# Side-chain requirements of a minibinder against *Brucella* lumazine synthase

A binding site that mixes hydrocarbon with charge poses a problem of balance: a binder must exclude water from nonpolar side chains without stranding the charged groups beside them. The largely helical site considered here, on 6,7-dimethyl-8-ribityllumazine synthase 1 from *Brucella melitensis* biotype 1, presented such a mixture. All structures and binding outcomes below were predicted computationally, and none was measured in an assay.

Target sequence: MEFLMSKHEADAPHLLIVEARFYDDLADALLDGAKAALDEAGATYDVVTVPGALEIPATISFALDGADNGGTEYDGFVALGTVIRGETYHFDIVSNESCRALTDLSVEESIAIGNGILTVENEEQAWVRARREDKDKGGFAARAALTMIGLRKKFGA

Starting binder sequence: SDDDDEERGNRSYESAYELAQEFYDFMRERGLDTGISQEDYFEIAFDYAYDNGLRLLQALVATLIVMQQHFDDDLNEEDFEEFALRAKERR

Backbone model:
Amino acid sequence: MEFLMSKHEADAPHLLIVEARFYDDLADALLDGAKAALDEAGATYDVVTVPGALEIPATISFALDGADNGGTEYDGFVALGTVIRGETYHFDIVSNESCRALTDLSVEESIAIGNGILTVENEEQAWVRARREDKDKGGFAARAALTMIGLRKKFGA
Amino acid sequence: SDDDDEERGNRSYESAYELAQEFYDFMRERGLDTGISQEDYFEIAFDYAYDNGLRLLQALVATLIVMQQHFDDDLNEEDFEEFALRAKERR
């Protein structure tokens, strides 16, 4: 049987969560928060795991190309990951370039992207932000994506 | 290429990220971000982006970026959503 595109009910948004799993337990917490927020809103979603934060923008671009070629169409995207500062300038490069690529992609392609990539000085800061009972940045990123999806709809995009 | 004007359009908003960083640095250099409320920060950031030629959604993205950068773990996501909707209503 041909799987004819997962039948998403027309009114619910369908999102792609793109996650980097360098720190598995932090990634679990971020993903849990994002899923909870999307579930509460009645949204549906797919999840894709990538090696690191720098791979997230390209993966979103691949999904956009895929939609143009008969693949799944996504209403918006949630980026999840954690970058913890080390001793080198590498942290600043990864943090700045991933954020820049996501921002420019969102504007250039007129797509909704919620950015939940944590850029922190240490693991304790990451946990405060990842845990749902604390800052819940995974949930915040999902809600930001939903807000932007709604704003795009209201603006006729 | 960077030599090609048409690649990114106008100089001042060819990269929403770079426009956002320019605003962020300006606020820090002038001490204007010390003790500022999230509502006031949103209004100034959004107006800056919009006045520099970003369309409404683009300006909201740029504003979200700088607010996440400045307020970090204090950013109130419900308040941001409210500010964004009000910005649309005013336009």

Each variant of the 91-residue minibinder was made from, and compared with, the best design up to that point, termed the reference. All edits were in the binder, and residues numbered above 91 belong to the target.

## 1. V to I at position 61

V61, in the binder's fourth helix, rested against target V107. As a result of the edit, predicted affinity increased, and the variant became the reference. I61 kept V107 and also reached S106 and S110, while binder L57 gained contact with S110. The extra methylene probably filled space that valine had left open.

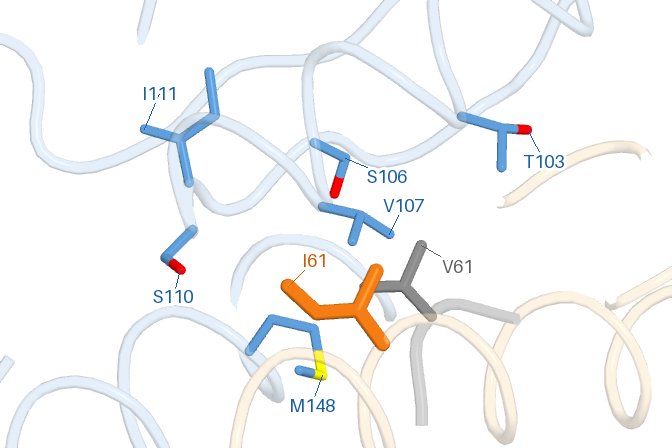
V to I at position 61, with the old side chain in gray, the new in orange and target residues, including S106, V107 and S110, in blue. These views use one predicted model apiece and draw its polar contacts as dashes; only those that persist from model to model count as bonds in the text.

## 2. F to D at position 80

F80, in the fifth helix, lay against target L151. The effect of aspartate on predicted engagement was a large reduction, and the edit was dropped. The binder could no longer be placed with confidence. Replacing an aromatic ring with a carboxylate beside leucine presumably both removed packing and imposed a desolvation cost.

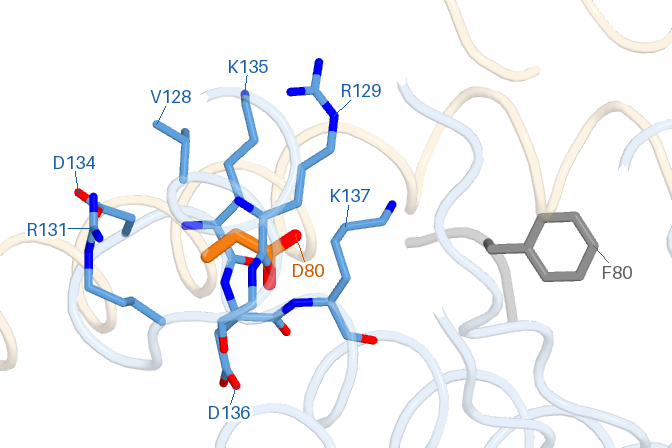
F to D at position 80, with the variant laid onto the earlier design's pose and target R129, K135 and K137 among the residues drawn.

## 3. E to L at position 77

E77, in the loop before the fifth helix, touched target R143 and formed a salt bridge with it. If tested, the leucine variant would be expected to come out far ahead of the reference, which it replaced. L77 contacted F140, R143 and A144. Binder L54, F80 and L85 gained contacts with V107, M148 and L151, respectively, although D72 lost a salt bridge to K135. Despite the arginine, this patch apparently suited hydrocarbon better than a countercharge.

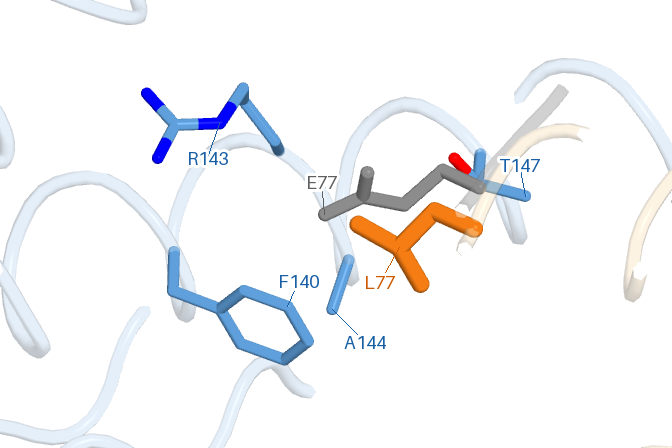
E to L at position 77, beside target F140, R143, A144 and T147.

## 4. A to L at position 62

A62, in the fourth helix, only grazed target V107. With leucine in its place, predicted affinity held, and the reference was retained. L62 made fuller contact with V107, and binder D72 paired with R129. Since several binder residues already surrounded V107, further coverage may have added little.

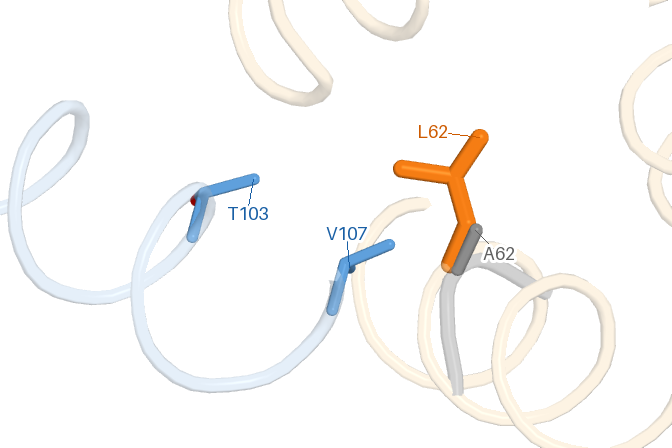
A to L at position 62, beside target T103 and V107.

## 5. E to P at position 18, L to E at position 60 and L to H at position 85

E18, in the second helix, formed a salt bridge with target R100, while L60 and L85, in the fourth and fifth, touched F155 and L151, respectively. Modelled engagement was greatly reduced by the combination, which was discarded. No reliable bound arrangement emerged. Proline may have disturbed its helix, or the polar replacements may have suited their nonpolar neighbours poorly, but these effects could not be separated.

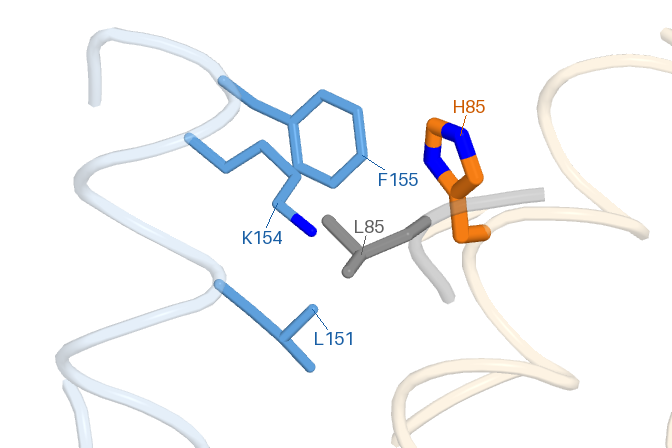
L to H at position 85, beside target L151, K154 and F155.

## 6. Y to L at position 24

Y24, in the second helix, had no persistent contact with the target. In a test, the leucine variant would be expected to finish level with the reference, which stayed in place. L24 likewise made no lasting contact, consistent with a position outside the interface. Binder F80 lost its contact with M148 at no evident cost.

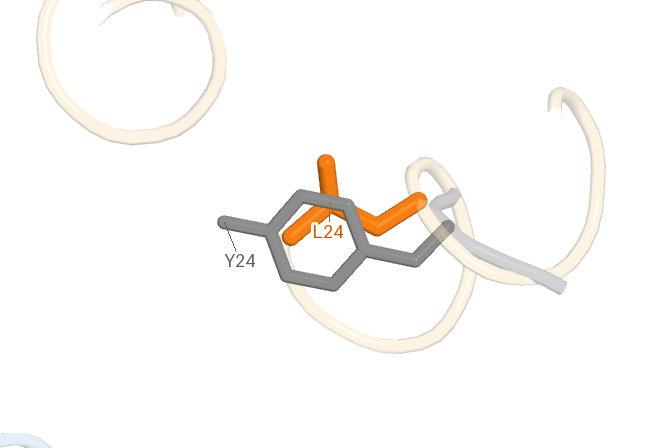
Y to L at position 24, with no target residue near enough to be drawn.

## 7. L to Y at position 57, L to R at position 75 and L to Y at position 77

L57, in the fourth helix, touched target S110 and R152. Loop residues L75 and L77 shared F140, with L77 also meeting R143 and A144. As a result of these edits, predicted affinity fell sharply, and none was kept. The complex was too uncertain for contacts to be assigned. Bulky rings or a new charge may have been hard to accommodate, though no single edit could be blamed.

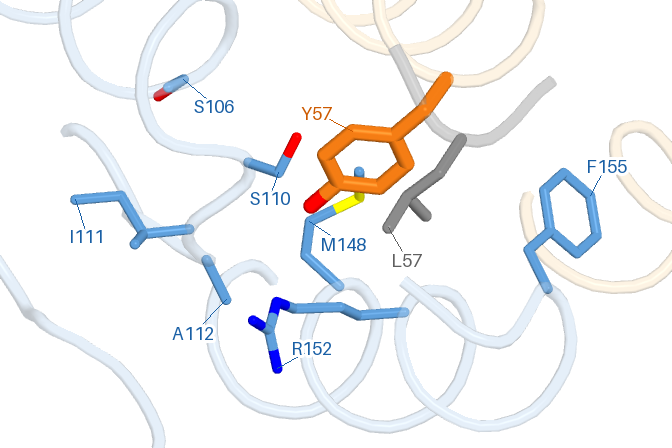
L to Y at position 57, near target S110, M148, R152 and F155.

## 8. D to W at position 72

Loop residue D72 formed a salt bridge with target K137. The effect of tryptophan was to reduce predicted engagement, so the reference stood. W72 nevertheless spread across L118, V120, R129 and K137, and its backbone hydrogen-bonded to K137. Elsewhere, binder D73 gained R129 and L57 exchanged R152 for F155, but L54 lost its contact with V107 and Q58 its hydrogen bond to that residue's backbone. Accommodating the indole may have shifted the binder at the expense of distant interactions.

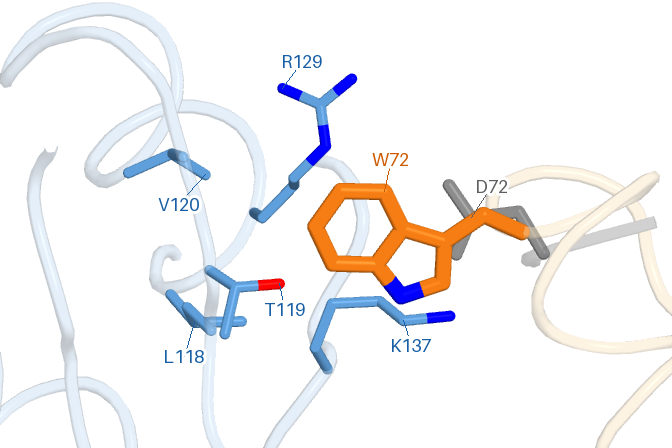
D to W at position 72, beside target L118, V120, R129 and K137.

## 9. L to A at position 60, A to L at position 62 and E to D at position 81

In the fourth helix, L60 touched target F155 and A62 grazed V107. In the fifth, E81 touched L151 and paired with K154. If tested, this variant would be expected to come out ahead, and all three edits were carried forward. A60 only brushed M148 and L151, L62 met V107, and D81 kept the salt bridge, while binder L57 and A84 gained contact with F155. The shorter side chains may have let the helices settle closer. Leucine at position 62 had been neutral alone, which pointed to the other edits or to the combination.

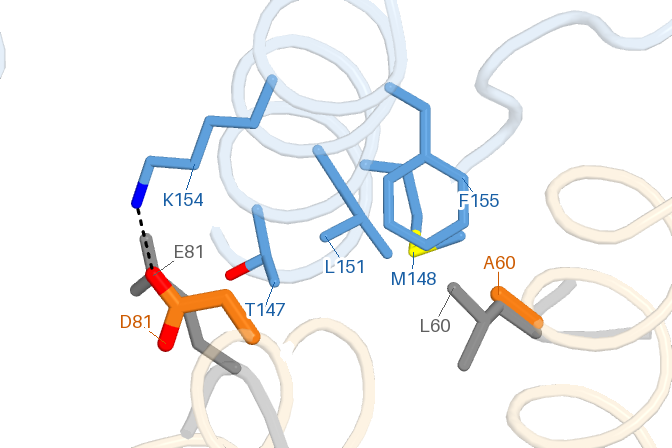
E to D at position 81 and L to A at position 60, near target M148, L151, K154 and F155.

## 10. S to N at position 15, Q to D at position 58 and L to E at position 77

Loop residue S15 lightly touched target D104 and E108, Q58 in the fourth helix contacted V107 and hydrogen-bonded to its backbone, and L77 covered F140, R143 and A144. Following these edits, predicted affinity dropped steeply, and the variant was set aside. N15 remained peripheral, and D58 hydrogen-bonded to S110 instead. E77 touched only T147, while binder I61, F80 and L85 lost V107, M148 and L151, respectively. Given variant 3, the return to glutamate probably explained much of the decline.

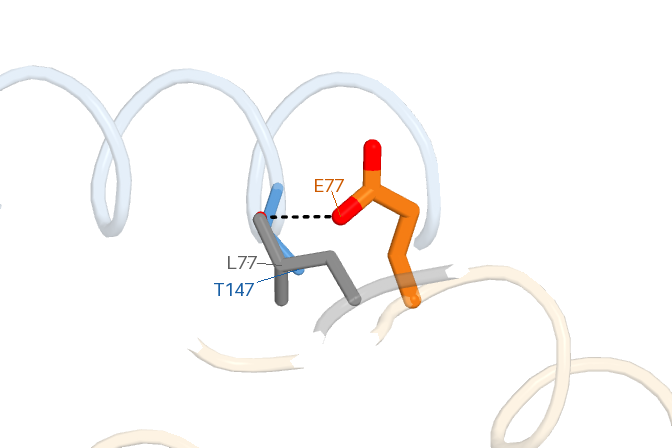
L to E at position 77, beside target T147, with the old binder laid onto the new pose.

## 11. I to Q at position 61, Q to I at position 68 and L to D at position 85

I61 contacted target S106, V107, S110 and M148. Q68, further along the same helix, touched F140 and hydrogen-bonded to the N115 backbone, while L85 met L151, K154 and F155. Predicted engagement after the edits was comparable to that of the reference, which was retained. Q61 hydrogen-bonded to the S106 side chain and the backbones of S106 and I111, while still touching V107 and M148. I68 kept F140, and D85 formed a salt bridge with K154. New polar partnerships plausibly offset the losses, which included the salt bridges of binder D73.

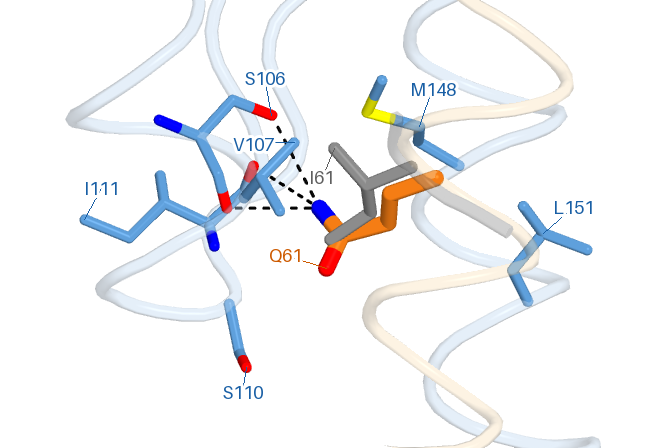
I to Q at position 61, beside target S106, V107, I111 and M148.

## 12. I to V at position 65

I65, in the fourth helix, rested on target T103. Were the valine variant tested, it would be expected to match the reference, and it was not adopted. V65 still reached T103, suggesting that the smaller branched side chain sufficed.

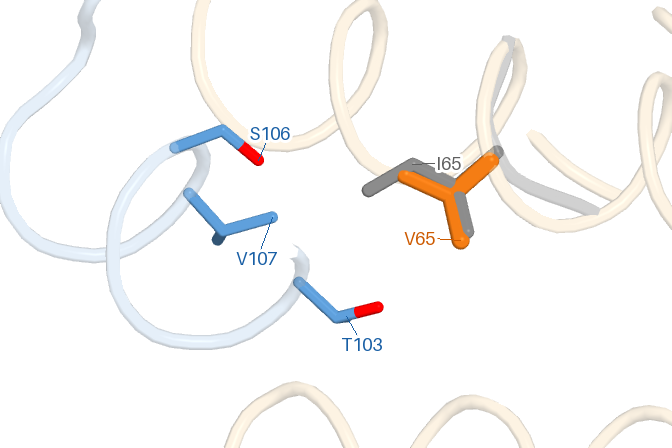
I to V at position 65, beside target T103, S106 and V107.

## 13. L to F at position 54, I to K at position 61 and D to G at position 73

Loop residue L54 touched target V107, and I61 lay among S106, V107, S110 and M148. D73, in another loop, touched K135 and formed salt bridges with R129 and K137. As a result of the edits, predicted affinity decreased, and the reference was unchanged. F54 kept V107, whereas G73 lost the salt bridges. K61 hydrogen-bonded to the S106 and I111 backbones but, unlike Q61, no longer reached M148. Partial burial of its charge may have contributed, as may the lost ion pairs and reduced packing by binder F80 and L85.

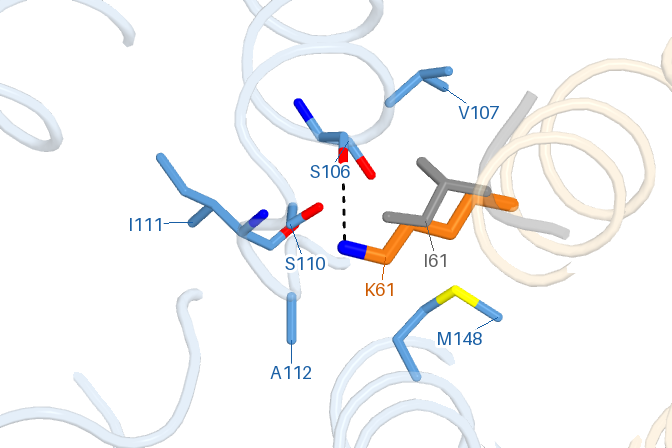
I to K at position 61, beside target S106, V107, I111 and M148.

## 14. E to R at position 18

E18, in the second helix, was paired with target R100. Reversing its charge left modelled engagement comparable to the reference, and the edit was not kept. R18 had no stable target contact. The original salt bridge was probably exposed to water and worth little.

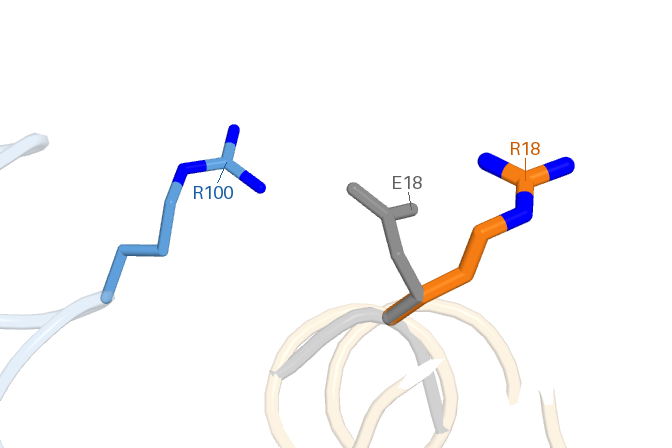
E to R at position 18, near target R100.

## 15. E to D at position 7, A to F at position 49 and D to G at position 72

E7 and A49, in the first and third helices, made no sustained target contact, while D72 paired with K137. If tested, the variant would be expected to come out level with the reference, which was kept. D7 and F49 remained uninvolved, G72 only skimmed K137, and binder L54 lost V107. The salt bridge thus seemed dispensable, suggesting that tryptophan's penalty in variant 8 arose from its bulk.

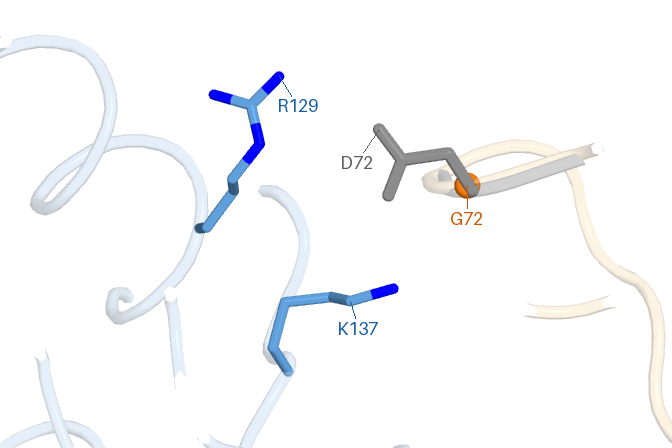
D to G at position 72, near target R129 and K137.

## 16. I to T at position 61, D to A at position 73 and L to S at position 77

I61 touched target S106, V107, S110 and M148, D73 paired with R129 and K137, and L77 covered F140, R143 and A144. With these edits, predicted affinity decreased greatly, and the variant was rejected. T61 kept all its partners except S110, A73 lost the salt bridges, and S77 touched only T147. Binder L75 and F80 also lost F140 and M148, respectively. The resemblance to variant 10 implicated position 77, although it was not isolated here.

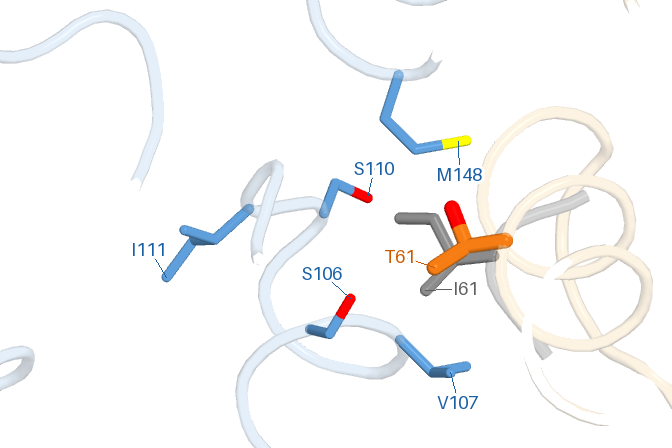
I to T at position 61, beside target S106, V107, S110 and M148.

## The final design and the preferences of the site

Variant 9 was the best design overall, with a confidently modelled interface and predicted binding far better than that of the start. It carried L to A at position 60, V to I at position 61, A to L at position 62, E to L at position 77 and E to D at position 81.

Final binder sequence: SDDDDEERGNRSYESAYELAQEFYDFMRERGLDTGISQEDYFEIAFDYAYDNGLRLLQAAILTLIVMQQHFDDDLNLEDFDEFALRAKERR

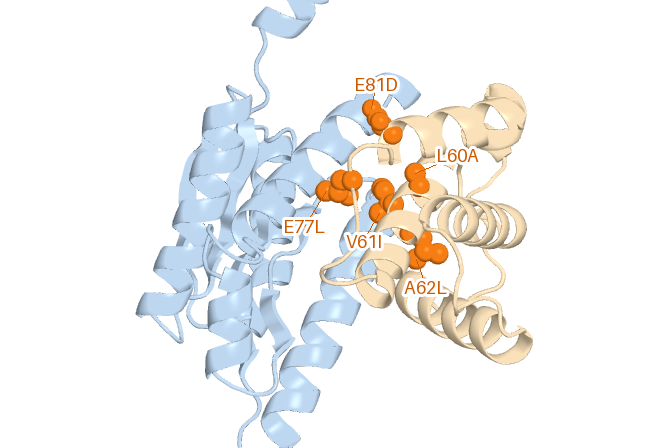
The final complex, with the target in pale blue, the binder in pale orange and side chains that differ from the start as orange spheres.

The predictions favored a largely nonpolar binding face. The clearest preferences were leucine at binder position 77, against target F140, R143 and A144; phenylalanine at 80, against T147, M148 and L151; and isoleucine at 61, against S106, V107, S110 and M148. Binder L56, L57, A84 and L85 surrounded F155, while A16 and Y17, which were never varied, made backbone hydrogen bonds to D104. Shorter side chains at 60 and 81 were favored as part of a combined edit.

Polar residues were tolerated where they found partners, as Q61 and D85 did in one combination. The salt bridges from positions 18 and 72 appeared expendable, and the value of those from 73 remained unresolved. The predictions argued against acidic residues at 77 or 80, tryptophan at 72 and, less certainly because other edits accompanied them, serine or tyrosine at 77 and lysine at 61.